How does a small protein grip a surface that offers greasy side chains, scattered charges and the exposed edge of a strand? It has to cover the hydrophobic patches and satisfy the backbone's hydrogen bonds without stranding a charge. That is the problem posed by this site on an AP-5 complex subunit sigma-1-like protein from Homosclerophorida.

Target sequence: MVYAFLVHTVNPGPCRILFAAFYGCEDSESEIPDEKLRARRKEQLNQIAEQVQSEFSFRSSTTGTKYSGEGISDELLAVKETGFFRLASGCPFKESKFVLWMTQARCGYTIVMEEDENRILAENVLNLMLRLIDVYVKKQDETTIQILLKADKMASVVHLFLPNGQLQFINHRVVEQYQKELELLLSGK

Starting minibinder, 66 residues: GKIIIIEKFKNLSKKDKKSAEKAVRVIEKLLKKSKKPPDMYFYPSENPENFIKILKEIIIYYKKKN

In silico complex, binder last:
Amino acid sequence: MVYAFLVHTVNPGPCRILFAAFYGCEDSESEIPDEKLRARRKEQLNQIAEQVQSEFSFRSSTTGTKYSGEGISDELLAVKETGFFRLASGCPFKESKFVLWMTQARCGYTIVMEEDENRILAENVLNLMLRLIDVYVKKQDETTIQILLKADKMASVVHLFLPNGQLQFINHRVVEQYQKELELLLSGK
Amino acid sequence: GKIIIIEKFKNLSKKDKKSAEKAVRVIEKLLKKSKKPPDMYFYPSENPENFIKILKEIIIYYKKKN
Repeated sequence: MVYAFLVHTVNPGPCRILFAAFYGCEDSESEIPDEKLRARRKEQLNQIAEQVQSEFSFRSSTTGTKYSGEGISDELLAVKETGFFRLASGCPFKESKFVLWMTQARCGYTIVMEEDENRILAENVLNLMLRLIDVYVKKQDETTIQILLKADKMASVVHLFLPNGQLQFINHRVVEQYQKELELLLSGK
Repeated sequence: GKIIIIEKFKNLSKKDKKSAEKAVRVIEKLLKKSKKPPDMYFYPSENPENFIKILKEIIIYYKKKN
């Protein structure tokens, strides 16, 4: 079960949350006013996104994934970094979670899932979500690139790829069908 | 499931407000199709100028890499 999905910035500069979807909740949250729950969740998201940003920065500085050589800069747009870590109980959730993250063009795309979830399945789904985002942006504008999806685009991608917080195996034929469904959803039909 | 748009900035332009309303309608249709919709949070920056600045930085990054 996916617990949450978030989109955030990674270097340079402060880590910022751009979007989040929560499929899970903690037992104590049922009685919290919406404003207080929103603030609590924002703090949890900040902790996770800052850890993702820290791991991304560490990998870039120590593994040489950043290139200073000529002719490599165009490949930075296609470079994906991927990582996985565990959140211990109480840090920030009551129960431990797994975190899978991928970066593309200085944005982090991060799945928080229950420990009984399948990492390989989560990687498959997240990779396909990022492929769809990349293809869709290129189709819209060759000279202007938007990394951050508009709210309706992000919500539509999340709806198709994370239905009810469930991870499903997705093949290429399903991806093509999802691209068509995305176009219909965004047209307002 | 709840759609939560963080409207900390009451100085959003009329164009931005209309765009947000359109997005809400699309998302509401998606929620009707889902049995267990998530709580969705959209975080514009604390100030619209910062949000626009972030988008411009992202766009400049991609243009330089093309």

All structures and binding effects here are computed, not measured. Each trial mutates the incumbent, the best binder so far.

## Trial 1: Positions 36, 38, 65

Problem: Binder Lys36 hydrogen-bonds through its backbone to target Asn164, Pro38 rests on target Ala21 and Tyr23, and Lys65 has no steady contact. Is predicted binding lower or higher after K36A, P38V and K65M?

Solution: Much lower, with no reliable pose. Losing proline's rigidity just before the binder's strand may matter, but no mutation is isolated.

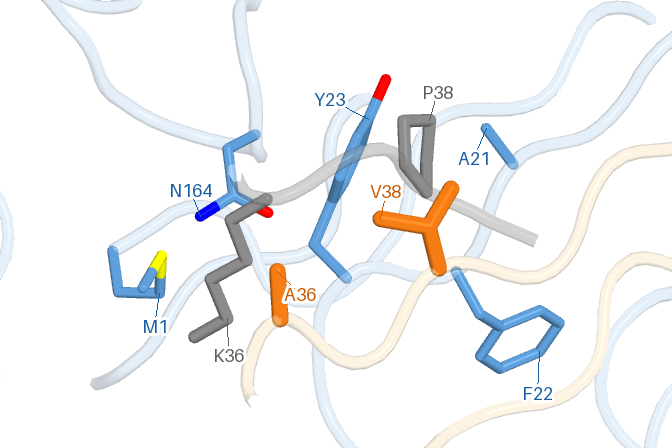
P38V and K36A near target Ala21, Tyr23 and Asn164, with old side chains gray, new ones orange and target residues blue. The close-ups each come from a single predicted structure, whose polar contacts are dashed; a bond that most other predictions lack is treated as absent in the text.

## Trial 2: Positions 23, 37, 43

Problem: Binder Ala23 touches target Asp152, Pro37 grazes target Asn164, and Tyr43 lies against target Ile17, Leu18, Lys42 and Leu45. Weaker or stronger in prediction: the binder with A23L, P37G and Y43F?

Solution: Weaker, and its placement is uncertain. A bulkier helix face, a looser loop or the missing hydroxyl could each be responsible.

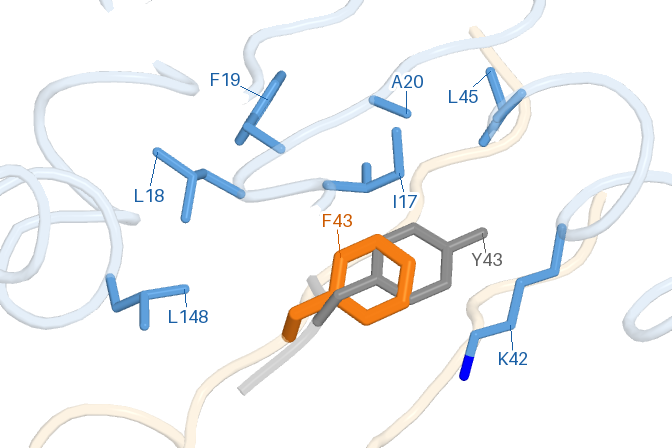
Y43F beside target Ile17, Leu18, Lys42 and Leu45.

## Trial 3: Positions 20, 30, 46

Problem: Binder Ala20 and Glu46 have no steady contacts, while Leu30 meets target Ala155, Ser156, His159 and Leu185. Would swapping the incumbent for the A20L, L30I, E46D variant improve predicted binding?

Solution: Yes, a large improvement, and all three mutations carry forward. Leu20 reaches target Leu148, Ile30 keeps its predecessor's partners except Leu185, and Asp46 hydrogen-bonds to target Thr144. The pose shifts, adding a backbone bond from binder Ser45 to target Glu142 and losing binder Lys2's salt bridge to target Asp34. Extra hydrophobic burial and new hydrogen bonds plausibly share the credit.

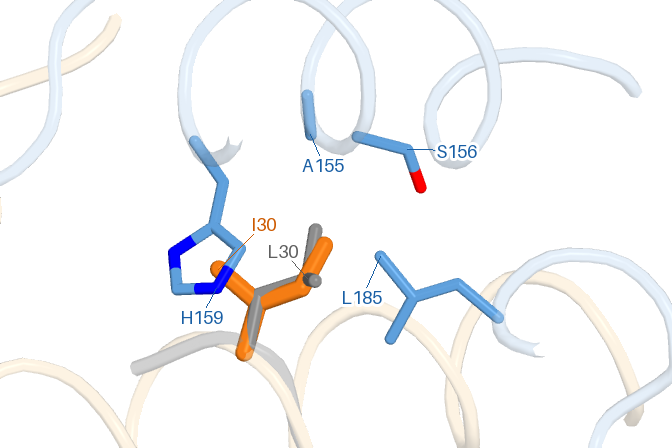
L30I with target Ala155, Ser156, His159 and Leu185.

## Trial 4: Positions 16, 23, 34

Problem: Binder Asp16 touches target Leu149, Ala23 touches target Asp152, and Ser34 hydrogen-bonds to target His159. Is the D16E, A23V, S34T variant predicted to bind more strongly than the incumbent?

Solution: No, far more weakly. Each side chain grows only a little, and without a trustworthy pose the contacts cannot explain the loss.

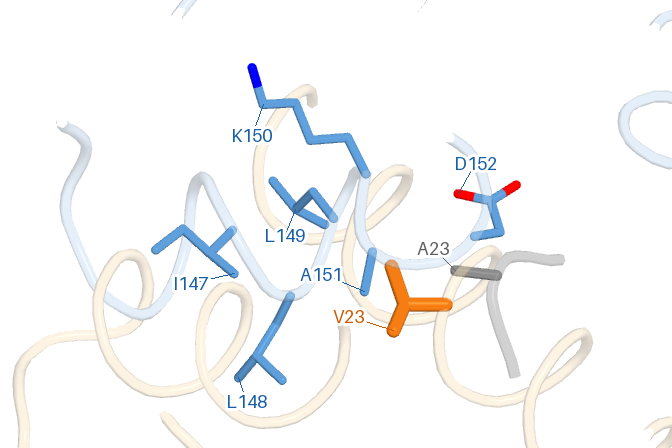
A23V, laid onto the earlier design's pose, near target Leu149 and Asp152.

## Trial 5: Positions 27, 34, 43

Problem: Binder Ile27 sits on target Ala151 and Asp152, Ser34 bonds to target His159, and Tyr43 contacts target Ile17, Leu18, Phe19 and Lys42. Is modelled binding lower or higher after I27F, S34N and Y43W?

Solution: Much lower, and no convincing complex emerges. Enlarging two already packed side chains may overcrowd the interface.

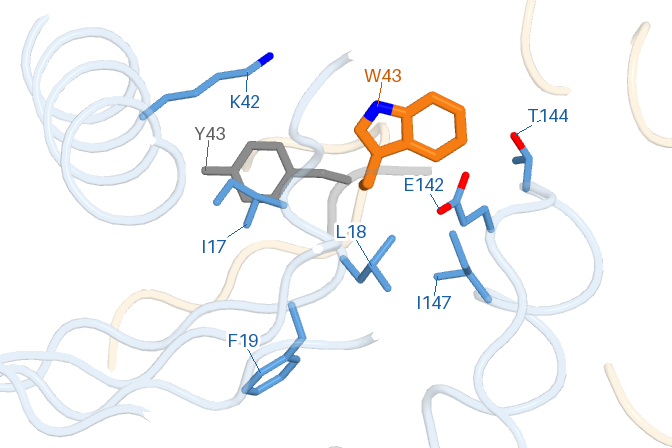
Y43W among target Ile17, Leu18, Phe19 and Lys42.

## Trial 6: Positions 12, 20, 40

Problem: Binder Leu12 covers target Ile145, Leu20 covers target Leu148, and Met40 meets target Phe19 and Ala155. Weaker or stronger, as computed: the binder with L12R, L20M and M40S?

Solution: Far weaker, with no dependable pose. Arginine and serine bring polar groups to hydrophobic contacts, which probably makes burial less rewarding.

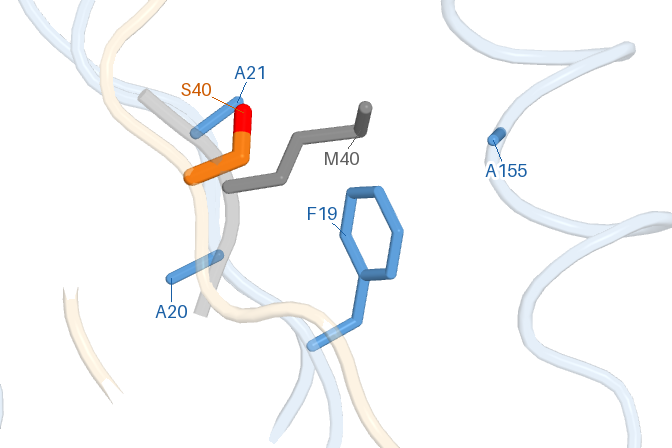
M40S near target Phe19 and Ala155.

## Trial 7: Positions 23, 30, 43

Problem: Binder Ala23 faces target Asp152, Ile30 meets target Ala155, Ser156 and His159, and Tyr43 lies along target Ile17 to Phe19. Would adopting A23V, I30M and Y43L improve predicted binding?

Solution: No, a large setback that leaves the pose unresolved. Leucine lacks tyrosine's flat ring and methionine is floppier than isoleucine, so either might spoil the fit.

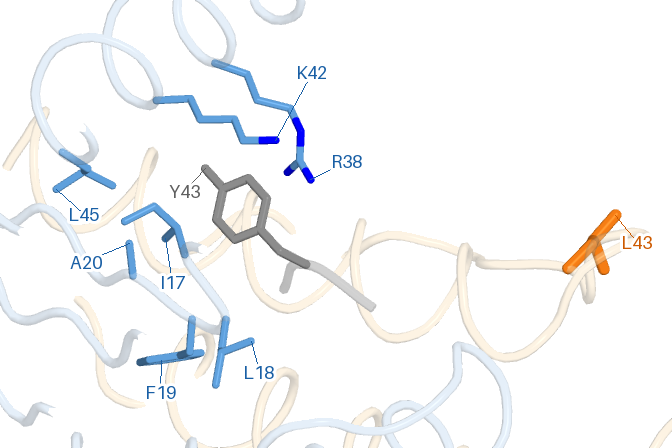
Y43L, laid onto the earlier design's pose, near target Ile17, Leu18 and Phe19.

## Trial 8: Positions 17, 23, 48

Problem: Binder Lys17 and Pro48 make no steady contact, and Ala23 touches target Asp152. Is the K17A, A23V, P48A variant a stronger predicted binder than the incumbent?

Solution: Yes, stronger, and it becomes the incumbent. Val23 adds target Leu149, while both new alanines stay off the interface. Binder Phe42 gains target Ala155 and Tyr43 gains target Ile147, although the binder's loop loses hydrogen bonds to target His159 and Asn164. Valine may fill a small hydrophobic gap. It also appears in trials 4 and 7, so those losses probably reflect its companions.

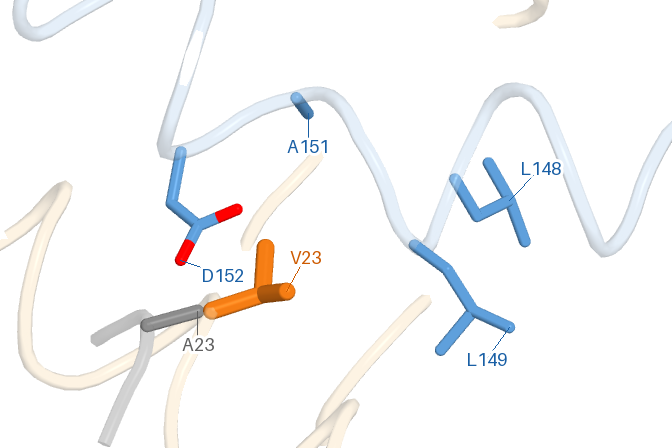
A23V with target Leu149 and Asp152.

## Trial 9: Positions 30, 47, 55

Problem: Binder Ile30 contacts target Ala155, Ser156 and His159, Asn47 touches target Arg38, and Leu55 touches target Leu148. Is expected binding lower or higher after I30Q, N47F and L55I?

Solution: Much lower, without a credible pose. Burying glutamine's amide could be costly, though the other mutations also disturb existing contacts.

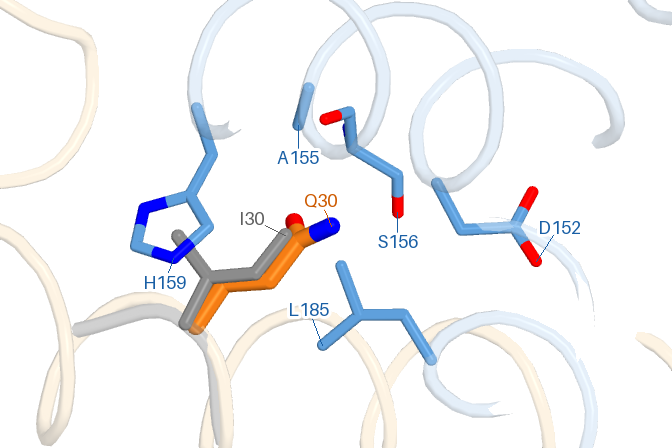
I30Q, laid onto the earlier design's pose, near target Ala155, Ser156 and His159.

## Trial 10: Positions 12, 19, 47

Problem: Binder Leu12 covers target Ile145, Ser19 brushes target Leu149, and Asn47 leans on target Arg38. Weaker or stronger in the model: the binder with L12V, S19V and N47S?

Solution: Weaker. Val19 settles against target Leu149, but the shorter Val12 and Ser47 scarcely reach their partners, and binder Phe9 loses target Ile145. Uncovering that isoleucine likely helps outweigh the gain.

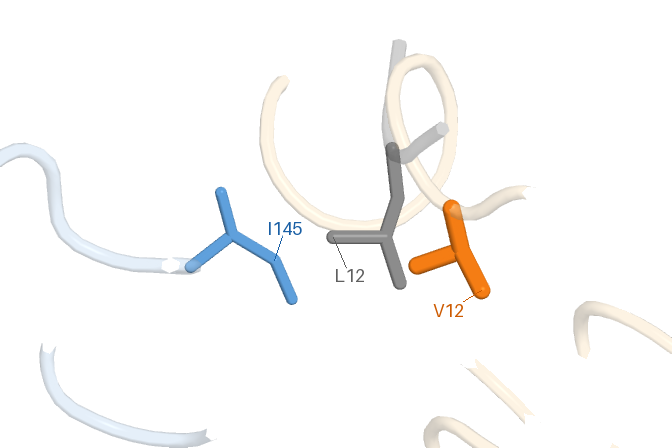
L12V beside target Ile145.

## Trial 11: Positions 9, 26, 38

Problem: Binder Phe9 spans target Thr144, Ile145 and Leu148, Val26 meets target Asp152, Leu185 and Leu186, and Pro38 rests on target Ala21 and Tyr23. Would switching to F9L, V26I and P38Y improve predicted binding?

Solution: No, a large setback, with no reliable placement. Shrinking an aromatic contact or replacing the compact proline could explain it.

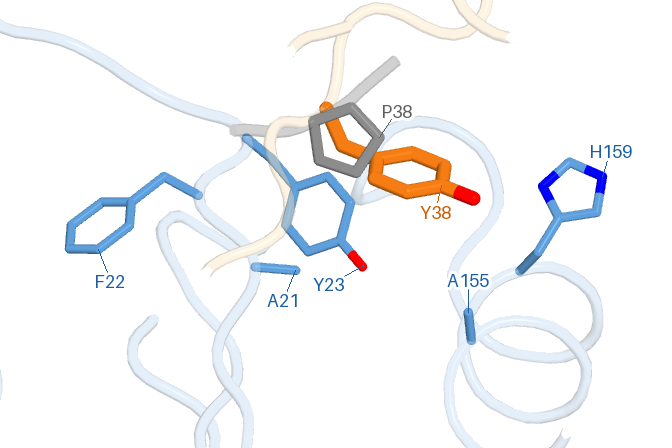
P38Y near target Ala21 and Tyr23.

## Trial 12: Positions 9, 40, 41

Problem: Binder Phe9 spans target Thr144, Ile145 and Leu148, Met40 touches target Phe19, and Tyr41 contacts target Ala20, Phe22, Arg38 and Arg41. Is the F9W, M40V, Y41L variant predicted to be stronger than the incumbent?

Solution: No, far weaker. Trp9 and Val40 retain the same partners. Leu41 keeps the backbone bond to target Ala20 and gains target Ile17, but gives up the phenylalanine and both arginines. Aromatic rings suit such neighbours, making the missing tyrosine a likely contributor.

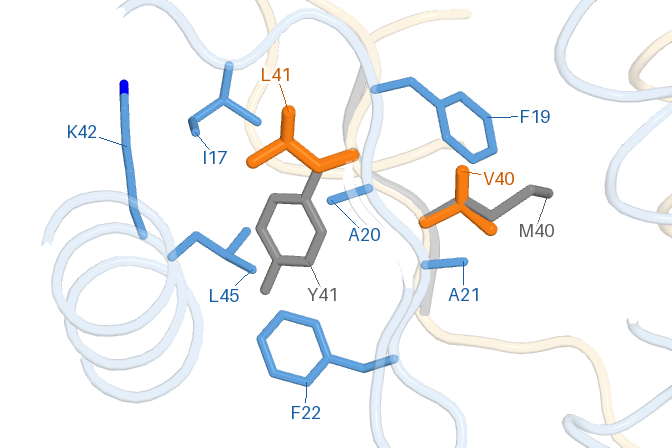
Y41L and M40V with target Ile17, Phe19, Ala20 and Phe22.

## Trial 13: Positions 23, 26, 39

Problem: Binder Val23 touches target Leu149 and Asp152, Val26 meets target Asp152, Leu185 and Leu186, and Asp39 forms a salt bridge with target Arg41. Is computed binding lower or higher after V23A, V26I and D39T?

Solution: Lower. Ile26 keeps the same neighbours, but Ala23 loses target Leu149. Thr39 preserves a backbone bond to target Phe22 without the salt bridge, and binder Lys22 loses its own bridge to target Asp152. Both packing and charge pairing probably suffer.

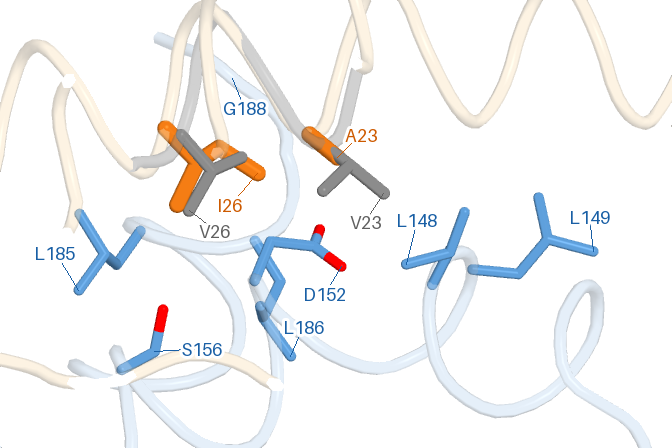
V26I and V23A near target Leu149, Asp152, Leu185 and Leu186.

## Trial 14: Positions 9, 30, 38

Problem: Binder Phe9 covers target Thr144, Ile145 and Leu148, Ile30 meets target Ala155, Ser156 and His159, and Pro38 touches target Ala21 and Tyr23. Weaker or stronger in prediction: the binder with F9Y, I30A and P38E?

Solution: Far weaker. Tyr9 keeps its partners, but Ala30 only grazes target His159, Glu38 has no steady contact, and binder Met40 loses target Phe19. The lost packing seems the likeliest cause.

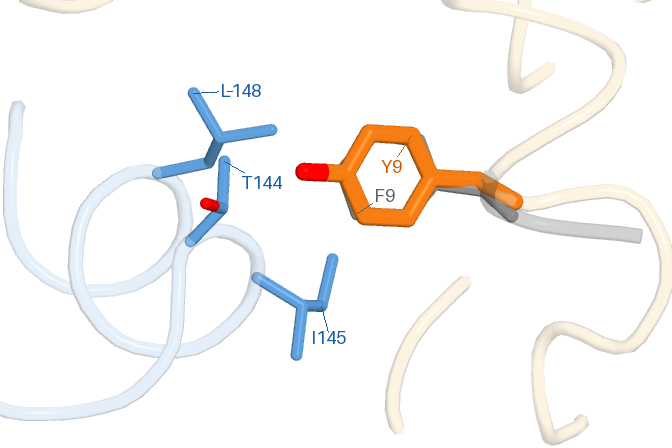
F9Y with target Thr144, Ile145 and Leu148.

## Trial 15: Positions 33, 38, 51

Problem: Binder Lys33 brushes target Leu185, Pro38 rests on target Ala21 and Tyr23, and Phe51 contacts target Leu148 and Ala151. Would taking K33R, P38T and F51Y improve modelled binding?

Solution: No, a setback. Tyr51 keeps its packing and adds a hydrogen bond to the backbone of target Leu148. Arg33 remains peripheral, and Thr38 loses proline's contacts, which may cost more than the new bond returns.

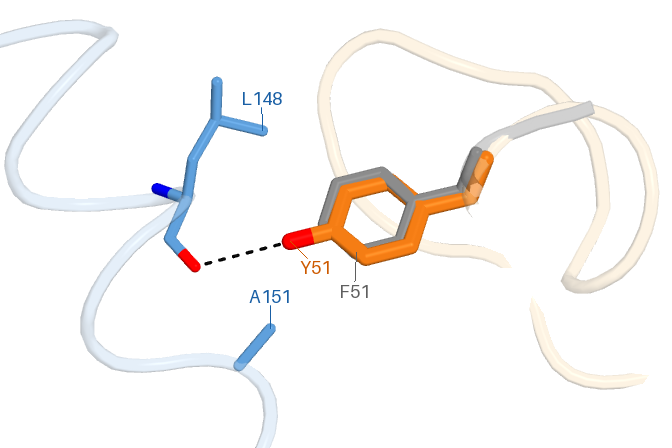
F51Y with target Leu148 and Ala151.

## Trial 16: Positions 33, 34, 61

Problem: Binder Lys33 grazes target Leu185, Ser34 grazes target His159, and Tyr61 has no steady contact. Is the K33E, S34T, Y61E variant a stronger predicted binder than the incumbent?

Solution: No, about equivalent, so the incumbent stays. Neither glutamate engages the target, and Thr34 only skims target His159 and Asn164, suggesting tolerant positions. Binder Tyr41 trades target Phe22, Arg38 and Arg41 for Ile17 without an evident penalty, so losing those contacts may not fully explain trial 12.

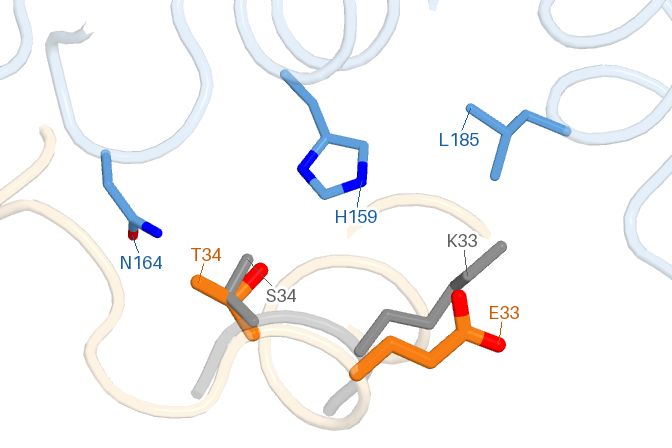
S34T and K33E near target His159, Asn164 and Leu185.

## The final design

The best design comes from trial 8 and carries K17A, A20L, A23V, L30I, E46D and P48A. Its modelled interface is confident, and its predicted binding is far better than the start's.

Final sequence: GKIIIIEKFKNLSKKDAKSLEKVVRVIEKILKKSKKPPDMYFYPSDNAENFIKILKEIIIYYKKKN

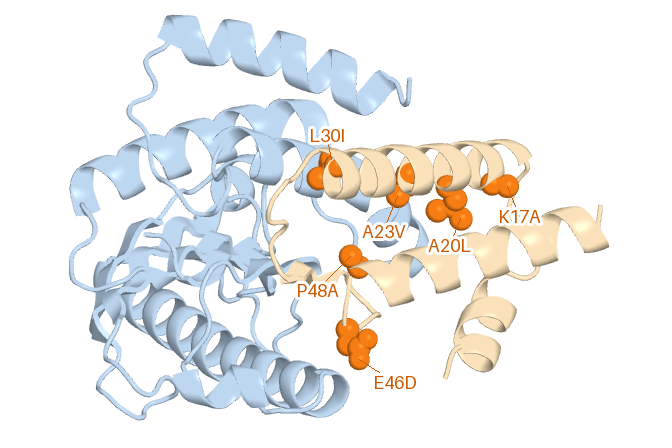
The final complex, with the target pale blue, the binder pale orange and side chains that differ from the start as orange spheres.

## What this target wants

The predictions favor hydrophobic cover for the target helix that carries Ile145, Leu148, Leu149, Ala151 and Ala155. The binder supplies phenylalanines at 9, 42 and 51, leucines at 12, 20 and 55, and branched valines or isoleucines at 23, 27 and 30. Its Val26 reaches across to target Leu185 and Leu186.

They also favor strand pairing, with the backbones of binder Asp39, Tyr41 and Tyr43 bonding to target Phe22, Ala20 and Leu18. Keep both tyrosines, the preceding Pro38 and a hydrophobic Met40. Keep opposite charges paired too: binder Asp39 with target Arg41, and binder Lys22 with target Asp152.

Avoid shortened or polar side chains at the hydrophobic contacts, and be wary of extra bulk at binder positions 27 and 43. Every variant replacing binder Pro38 or Tyr43 is predicted to bind worse, whereas positions 33, 34 and 61 appear forgiving. Because the mutations always come in groups, these preferences remain inferences about individual residues.